Antibody Fv changes against a Streptomyces DUF397 domain-containing protein

Target sequence: MAHSTTDQPELDLSRAEWHSGTRGRGDVEIAFVEGFIAMRHGRRPERPALIFDPGEWRAFVRGAREGDFDLT

Starting Fv, numbered sequentially along each chain: VH: EVHLQQSGPELVKPGASVKMSCKTSGYSITQQFLHWMKQSHGKSLEWIGGILPLIDFATYNQKFKVRATLTVGRSSSTAYMDLRSLTSEDSAVYYCVRRDHGNGHQSMVWGAGTTVTVSS VL: DIVLTQSPGSLTVSLGQRATISCRASESLDDGGGTDVHWYQQKPGQSPKLLIYRASTRPFGIPARFNGSGSGTDFALTINPVEADDVATYFCQQSFHYPRTFGGGTKLEIK

Folding the sequences together gives this model.
């Protein structure tokens, strides 16, 4: 029986092409699916992916570029 | 089916703060943004900000960034917006909104709104 | 901020006619293949309801008489034929640029 996955978005990620943007060593993987951006922990694929629309993604990337996530 | 239940109406004085809530039922809200919108009577909507609960990441419309704080209580599946230093221009209905991808179809789920009235 | 200019501000049509609502963005919203402009319907006393997402896609349960089109800076919502249940205010919204912004709305009435 297919599990409902009611705790996650119902985008079909089973055929997603995952990319690492950290020169192949990163734990963060990104997939582009149906106009959305999925982000996951590459060593923990059992964990739910984060799902962004393009505007959310651009806000997240801008926050990183502006130092909002800097470790200080 | 996803449902967003928002807290009841608020009547406050200028300079006060309000904290309103948006409880998600139907499933966990941790992996997708929850957005907050403002609609003044008879006007269009303004985006206040959004929060991605799993990583506690909030992003704000610069217009509201100084006065608004978005938080989430994940164990209670409840998102919060604290809006400070209220003026009469803050009198509006405030909505929480998130995406729902049920059965592979996109839709948006809106709360019924929290009415805030700032009386002088 | 991206300004979305809707026209007309209000529109009165007869039952069975075509209604067309325009939304113009102050900058191109082209992401290389799609557009992140969405249309909402809001009836008095209710929350907005998504009618069209990404310019032209209807969510499940939205009647085929609602059609979205456009790209770049120029977008339109067409309602054909207009039915009595369509009395509402219609908003366009973009989610391509930060911050997300809405058009000023178009009120549709039946004469």
């Amino acid at each position: 029986m297919a599990h409902s996955t009611t705790d996650q978005p119902e985008l079909d990620l089973s055929r997603a092409e995952w990319h690492s943007g950290t020169r192949g060593r990163g734990d963060v993987e990104i997939a582009f699916v149906e106009g959305f951006i999925a982000m996951r922990h590459g060593r923990r694929p059992e964990r739910p992916a984060l799902i962004f629309d393009p505007g959310e993604w651009r806000a997240f990337v801008r926050g990183a570029r502006e130092g909002d996530f800097d470790l200080t | 089916e996803v449902h967003l239940q928002q807290s009841g109406p608020e009547l406050v004085k200028p300079g006060a703060s309000v904290k309103m809530s948006c409880k998600t039922s139907g499933y966990s809200i941790t992996q997708q943004f929850l957005h907050w919108m403002k609609q003044s009577h008879g006007k269009s909507l303004e985006w206040i900000g959004g929060i991605l609960p799993l990583i506690d990441f909030a992003t704000y419309n610069q217009k509201f960034k100084v006065r608004a704080t978005l938080t989430v209580g994940r164990s209670s599946s409840t998102a919060y917006m604290d809006l400070r230093s209220l003026t009469s221009e803050d009198s509006a209905v405030y909505y929480c909104v998130r995406r729902d991808h049920g059965n592979g179809h996109q839709s948006m789920v809106w709360g019924a709104g929290t009415t805030v009235t700032v009386s002088s | 901020d991206i300004v979305l200019t809707q026209s007309p501000g209000s529109l009165t049509v007869s039952l069975g006619q075509r209604a067309t609502i325009s939304c113009r963005a102050s900058e191109s919203l082209d992401d290389g293949g799609g557009t992140d402009v969405h249309w909402y319907q809001q009836k008095p006393g209710q929350s907005p309801k998504l009618l069209i997402y990404r310019a032209s896609t209807r969510p499940f349960g939205i009647p085929a008489r609602f059609n979205g089109s456009g790209s770049g800076t120029d977008f339109a919502l067409t309602i054909n034929p207009v039915e009595a249940d369509d009395v509402a205010t219609y908003f366009c919204q973009q989610s391509f640029h930060y911050p997300r912004t809405f058009g000023g709305g178009t009120k549709l009435e039946i004469k």

Every structure and outcome here comes from computation, not from an assay.

Q: Is VH Phe33→Asn with VH His35→Met bad news for predicted binding?

A: Yes, very bad news. In the starting design, our incumbent, VH Phe33 packs against target Phe52 and Glu56, while VH His35 touches and hydrogen-bonds to that glutamate. The variant cannot be placed reliably. Losing both rings plausibly strips away support around Glu56, though neither change is tested alone.

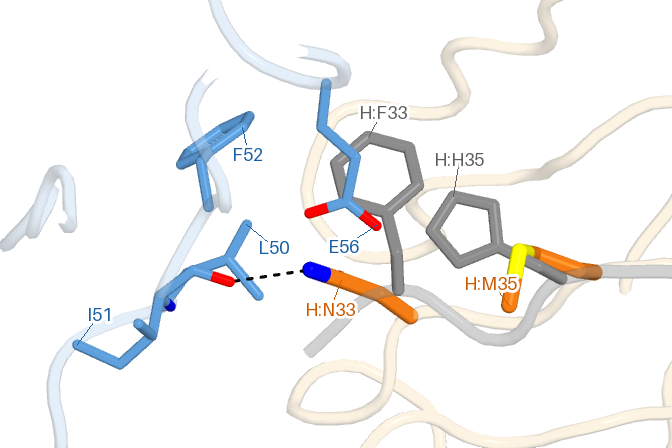
VH Phe33→Asn and His35→Met near target Phe52 and Glu56, with old side chains gray, new ones orange and target residues blue. Each close-up shows one of several predicted models, with close polar atoms joined by dashes; the text goes by what most predictions agree on, which may be fewer bonds.

Q: Is the Fv predicted to bind better with VL Asp36→Tyr?

A: No, worse. VL Asp36 rests against target Pro54, and with tyrosine no dependable pose emerges. The ring may be too bulky here.

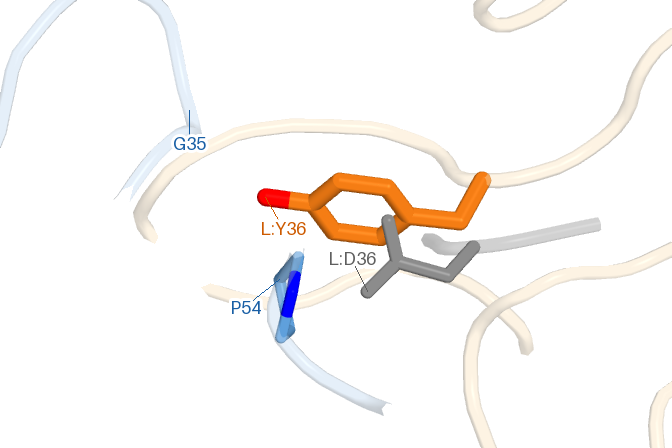
VL Asp36→Tyr beside target Gly35 and Pro54.

Q: Would the VL Ser95→Asn variant be preferred over the incumbent?

A: No; neither is predicted to bind better. Asparagine keeps serine's backbone hydrogen bond with target Gly55 and adds a bond to Asp53. But the pose shifts, contacts with target Pro48, Glu10 and Pro54 disappear, and VL Asp36 approaches the like-charged Asp53. Gains and losses seem to cancel.

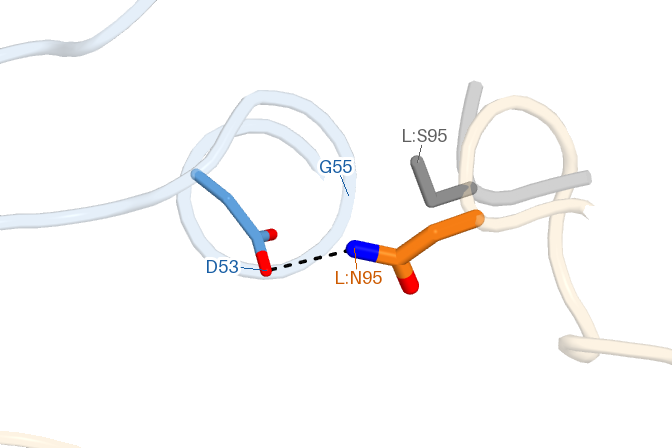
VL Ser95→Asn beside target Asp53 and Gly55.

Q: What is the verdict on VH Ile55→Phe with VL Tyr98→Arg: help, hindrance or neither?

A: A predicted hindrance. VH Ile55 sits against target Leu50 and Phe60, and VL Tyr98 against target Arg62. The variant's placement is uncertain. Phenylalanine could crowd the hydrophobic patch, or the new arginine could repel Arg62.

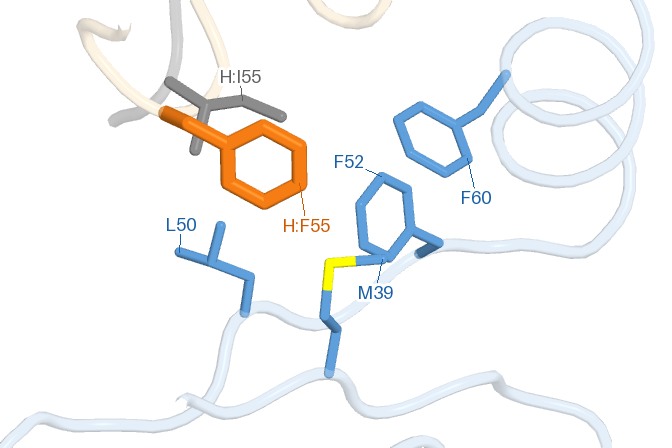
VH Ile55→Phe near target Leu50, Phe52 and Phe60.

Q: Is VH Phe33→Arg bad news for predicted binding?

A: Yes, very bad news. Arginine might seem a natural partner for target Glu56, yet no convincing pose forms. The phenyl ring's packing on target Phe52 probably matters more than another positive charge.

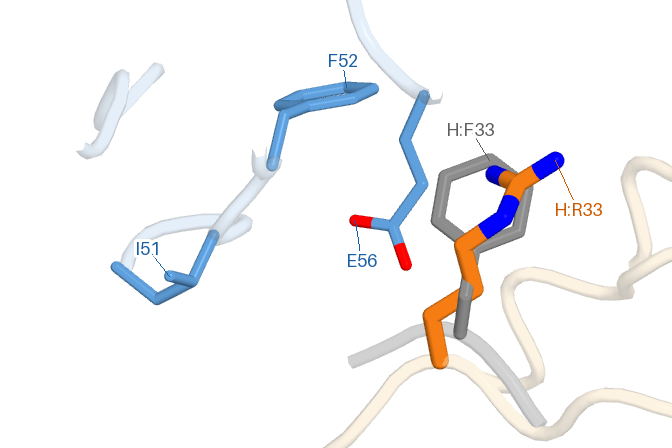
VH Phe33→Arg, laid onto the earlier design's pose, near target Phe52 and Glu56.

Q: Does modelled binding improve with VH Gln31→Asn and VL Asp31→Leu?

A: Yes, and this variant becomes the incumbent. VH Gln31 touches target Pro48 and Ala49 and pairs backbones with Ile51. The shorter asparagine keeps the Pro48 and Ile51 contacts, packs against Leu50 and hydrogen-bonds to the Ala49 backbone. VL position 31 has no consistent target contact either way, although other VL residues gain packing on target Gly35, Phe36 and Pro54. A short amide seems to suit this strand edge, but the credit cannot be divided between the changes.

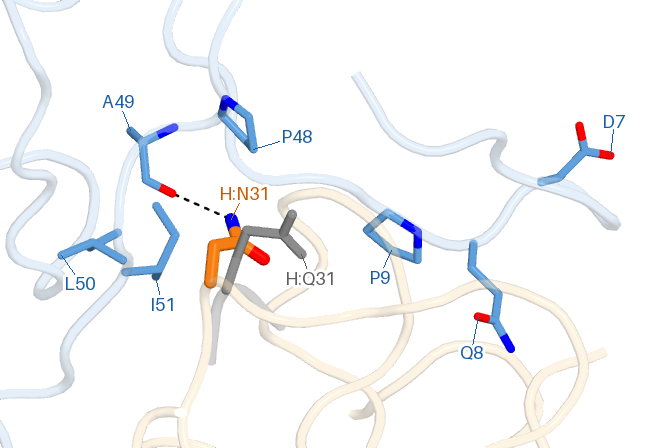
VH Gln31→Asn beside target Pro48, Ala49, Leu50 and Ile51.

Q: Would the VH Ile55→Val variant be preferred over the incumbent?

A: No, the incumbent is predicted to bind better. Valine, one carbon shorter, loses isoleucine's hold on target Leu50 and Phe60, and VL packing on target Gly35, Phe36 and Pro54 also goes. The patch apparently needs isoleucine's reach.

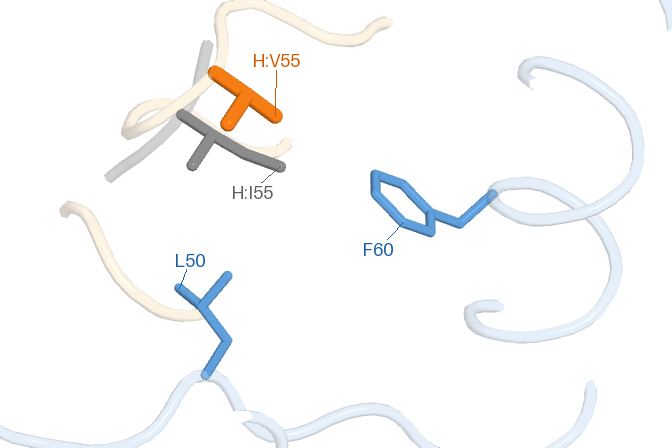
VH Ile55→Val near target Leu50 and Phe60.

Q: Does VH Asn31→Ile help, hinder or do neither?

A: It is a large predicted hindrance, leaving no trustworthy pose. Isoleucine has no amide to offer the target Ala49 backbone, and its branching may disturb the backbone pairing with Ile51, which both glutamine and asparagine allow.

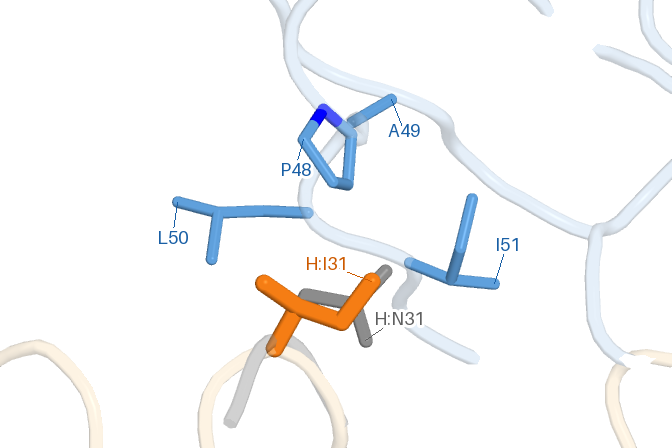
VH Asn31→Ile beside target Pro48 through Ile51.

Q: Is VH Phe33→Trp with VL Tyr98→Lys bad news for predicted binding?

A: Yes, bad news. Tryptophan still packs against target Phe52 and Glu56, but the pose moves, and VH Gln32 takes over contacts with target Ala49, Leu50 and Ile51 from VH Asn31. Lysine loses tyrosine's packing on target Ala59 and Arg62. Either the larger ring or the lost helix contact could be responsible.

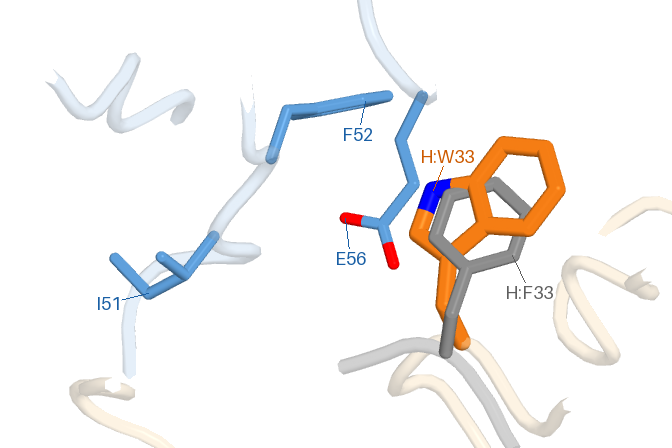
VH Phe33→Trp near target Ile51, Phe52 and Glu56.

Q: Is the Fv predicted to bind better with VH Asn103→Gly?

A: Yes, better, making this the incumbent. Asparagine packs against target Leu11, whereas glycine only grazes Glu10 and Leu11. Its neighbour VH Gly102, however, gains a backbone hydrogen bond with Leu11. Glycine's flexibility probably lets CDR-H3 settle along this target loop, outweighing lost VL contacts with target Gly35 and Phe36.

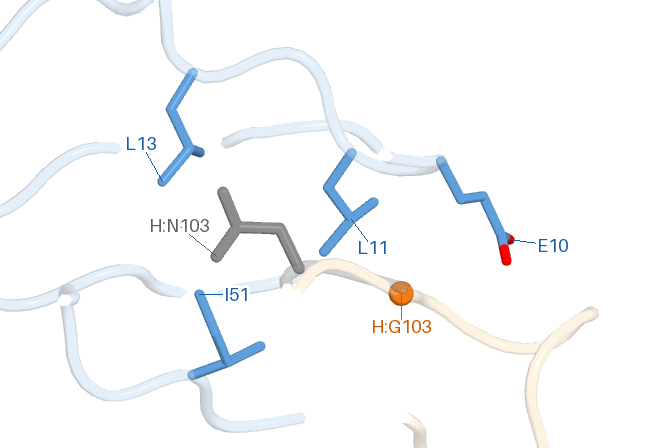
VH Asn103→Gly near target Glu10 and Leu11.

Q: Would a variant with VH Gln32→Ile and VH Gly104→Lys be preferred over the incumbent?

A: No, the incumbent has the better predicted binding. Position 32 packs against target Ile51 either way. VH Gly104's backbone hydrogen-bonds to target Glu10, while lysine merely brushes Pro9. That missing bond is a plausible cause, though the changes are not separated.

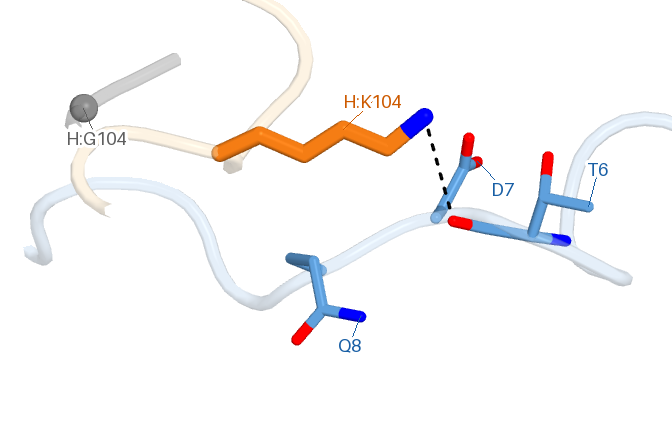
VH Gly104→Lys near target Thr6, Asp7 and Gln8, with the old binder laid onto the new pose.

Q: What is the verdict on VH Thr59→Met with VH Gly103→Val?

A: A predicted hindrance. Methionine extends threonine's contact with target Ala59 to Glu56 and Phe60, and valine packs against target Leu11, which glycine hardly reaches. Meanwhile VH Asn31 loses target Pro48 and Leu50, and VH Leu52 loses target Phe52. Added bulk may come at the expense of established packing.

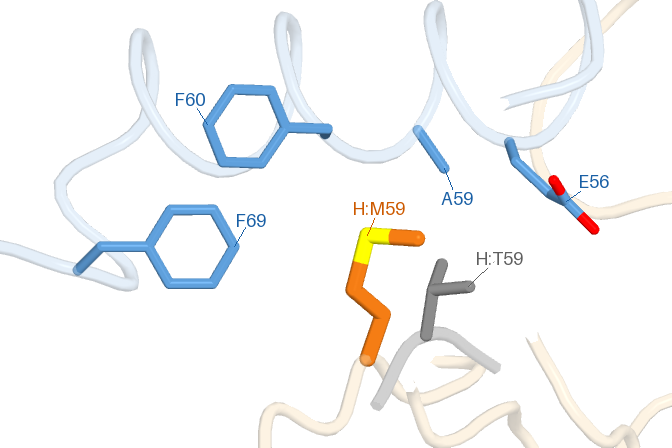
VH Thr59→Met near target Glu56, Ala59 and Phe60.

Q: Is VH Gly102→Arg with VH Gln106→Tyr bad news for predicted binding?

A: Yes, bad news. VH Gly102 pairs backbones with target Glu10 and Leu11, and VH Gln106 touches and hydrogen-bonds to Glu10. Arginine only skims Glu10, while tyrosine packs against target Phe36, which VH His105 loses. The aromatic contact seems a poor trade for those hydrogen bonds.

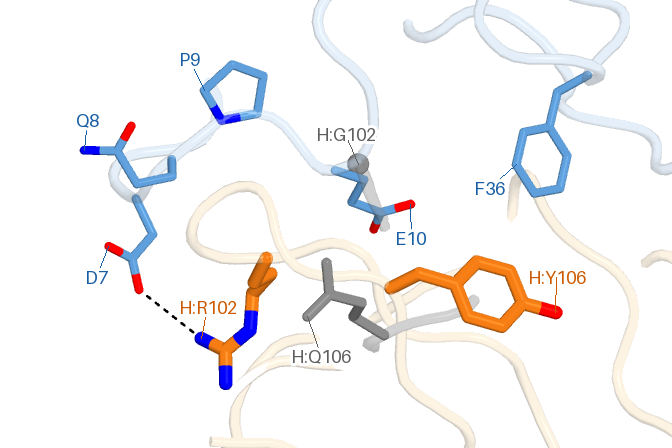
VH Gly102→Arg and Gln106→Tyr near target Glu10 and Phe36, with the old binder laid onto the new pose.

Q: Does modelled binding improve with VH His35→Asn?

A: No, it is much worse. Asparagine keeps the hydrogen bond to target Glu56 but loses histidine's packing against it, and VH Phe57 slips off target Ala59. The ring's shape may matter alongside its bond, though these modest losses do not fully explain the drop.

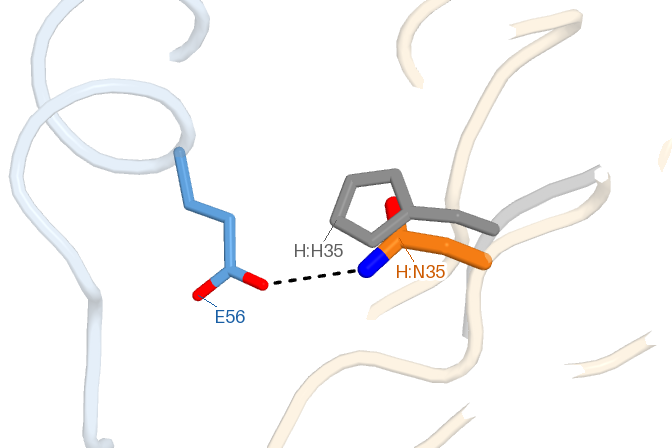
VH His35→Asn beside target Glu56.

Q: Would a variant with VH Phe33→Tyr and VH Ser107→Glu be preferred over the incumbent?

A: No, the incumbent is predicted to bind far better. Tyrosine retains packing on target Phe52 and Glu56, but glutamate loses serine's backbone hydrogen bond to target Glu10. Other VH residues lose contacts with target Pro48, Ala59 and Phe60. The hydroxyl may fit poorly, or the new acid may repel Glu10.

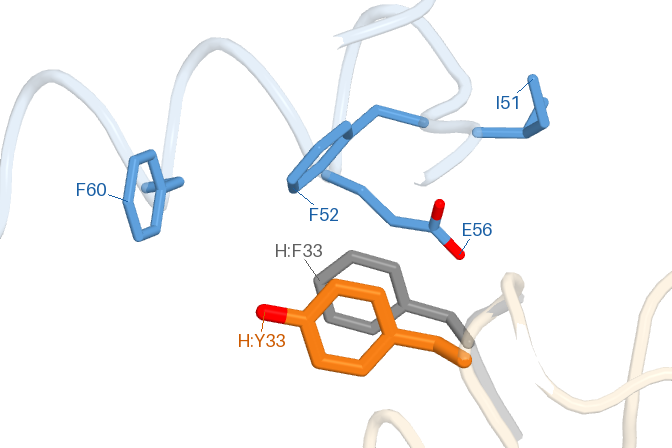
VH Phe33→Tyr near target Phe52, Glu56 and Phe60.

Q: Is VH Arg99→Glu a help, a hindrance or neither?

A: A severe predicted hindrance. VH Arg99 forms salt bridges with target Asp53 and Glu56, hydrogen-bonds to the Ile51 backbone and packs against Phe36. With glutamate, no reliable pose remains, presumably because attraction to the two acids turns into repulsion.

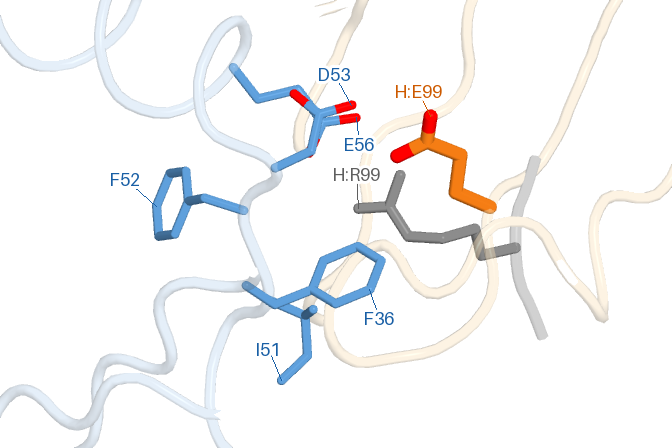
VH Arg99→Glu, laid onto the earlier design's pose, near target Phe36, Asp53 and Glu56.

Q: Is VH Gly103→Gln with VL Phe96→Tyr bad news for predicted binding?

A: Yes, very bad news. Glutamine takes over the backbone bond with target Leu11 from VH Gly102. Tyrosine keeps phenylalanine's packing on target Pro54 and Arg58, still hydrogen-bonds to Arg58 and adds a backbone bond with Gly55. These contacts do not account for so large a decline.

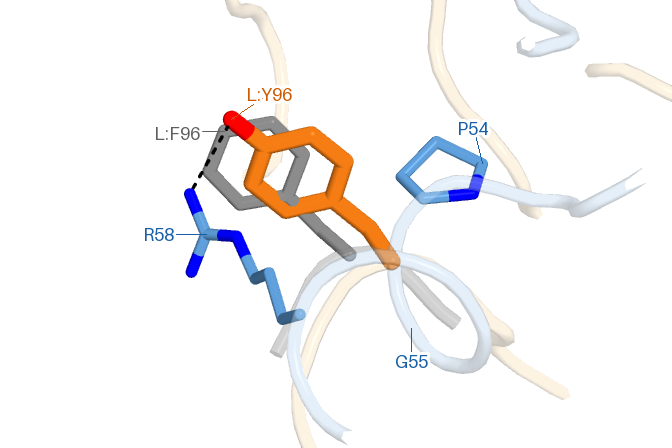
VL Phe96→Tyr near target Pro54, Gly55 and Arg58.

The best design carries VH Gln31→Asn, VH Asn103→Gly and VL Asp31→Leu. It is predicted to bind far better than the start, with moderate confidence in its modelled interface.

Final Fv: VH: EVHLQQSGPELVKPGASVKMSCKTSGYSITNQFLHWMKQSHGKSLEWIGGILPLIDFATYNQKFKVRATLTVGRSSSTAYMDLRSLTSEDSAVYYCVRRDHGGGHQSMVWGAGTTVTVSS VL: DIVLTQSPGSLTVSLGQRATISCRASESLDLGGGTDVHWYQQKPGQSPKLLIYRASTRPFGIPARFNGSGSGTDFALTINPVEADDVATYFCQQSFHYPRTFGGGTKLEIK

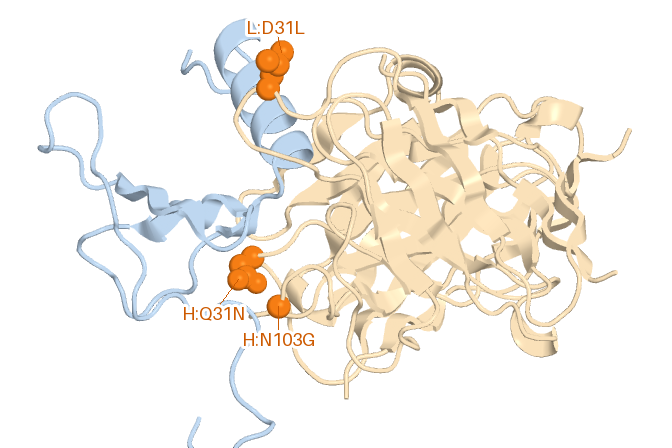
The final complex, with the target pale blue, the binder pale orange and side chains that differ from the start as orange spheres.

The predictions favor positive charge facing target Asp53 and Glu56, supplied by VH Arg99 and the untested VL Arg100, with VH His35 both bonding to and packing against Glu56. Target Leu50, Phe52 and Phe60 suit closely fitted hydrophobic side chains, notably VH Phe33 and Ile55. The strand edge around target Ala49 and Ile51 suits a small amide at VH 31, and the loop at target Glu10 and Leu11 suits backbone hydrogen bonds from a glycine-rich CDR-H3. VL Phe96 and Tyr98 cover the target helix, though each is changed only alongside another residue.

The predictions argue against an acid at VH 99, a charge at VH 33, a shorter side chain at VH 35 or 55, isoleucine at VH 31, tyrosine at VL 36 and, more tentatively, added bulk at VH 102 to 104.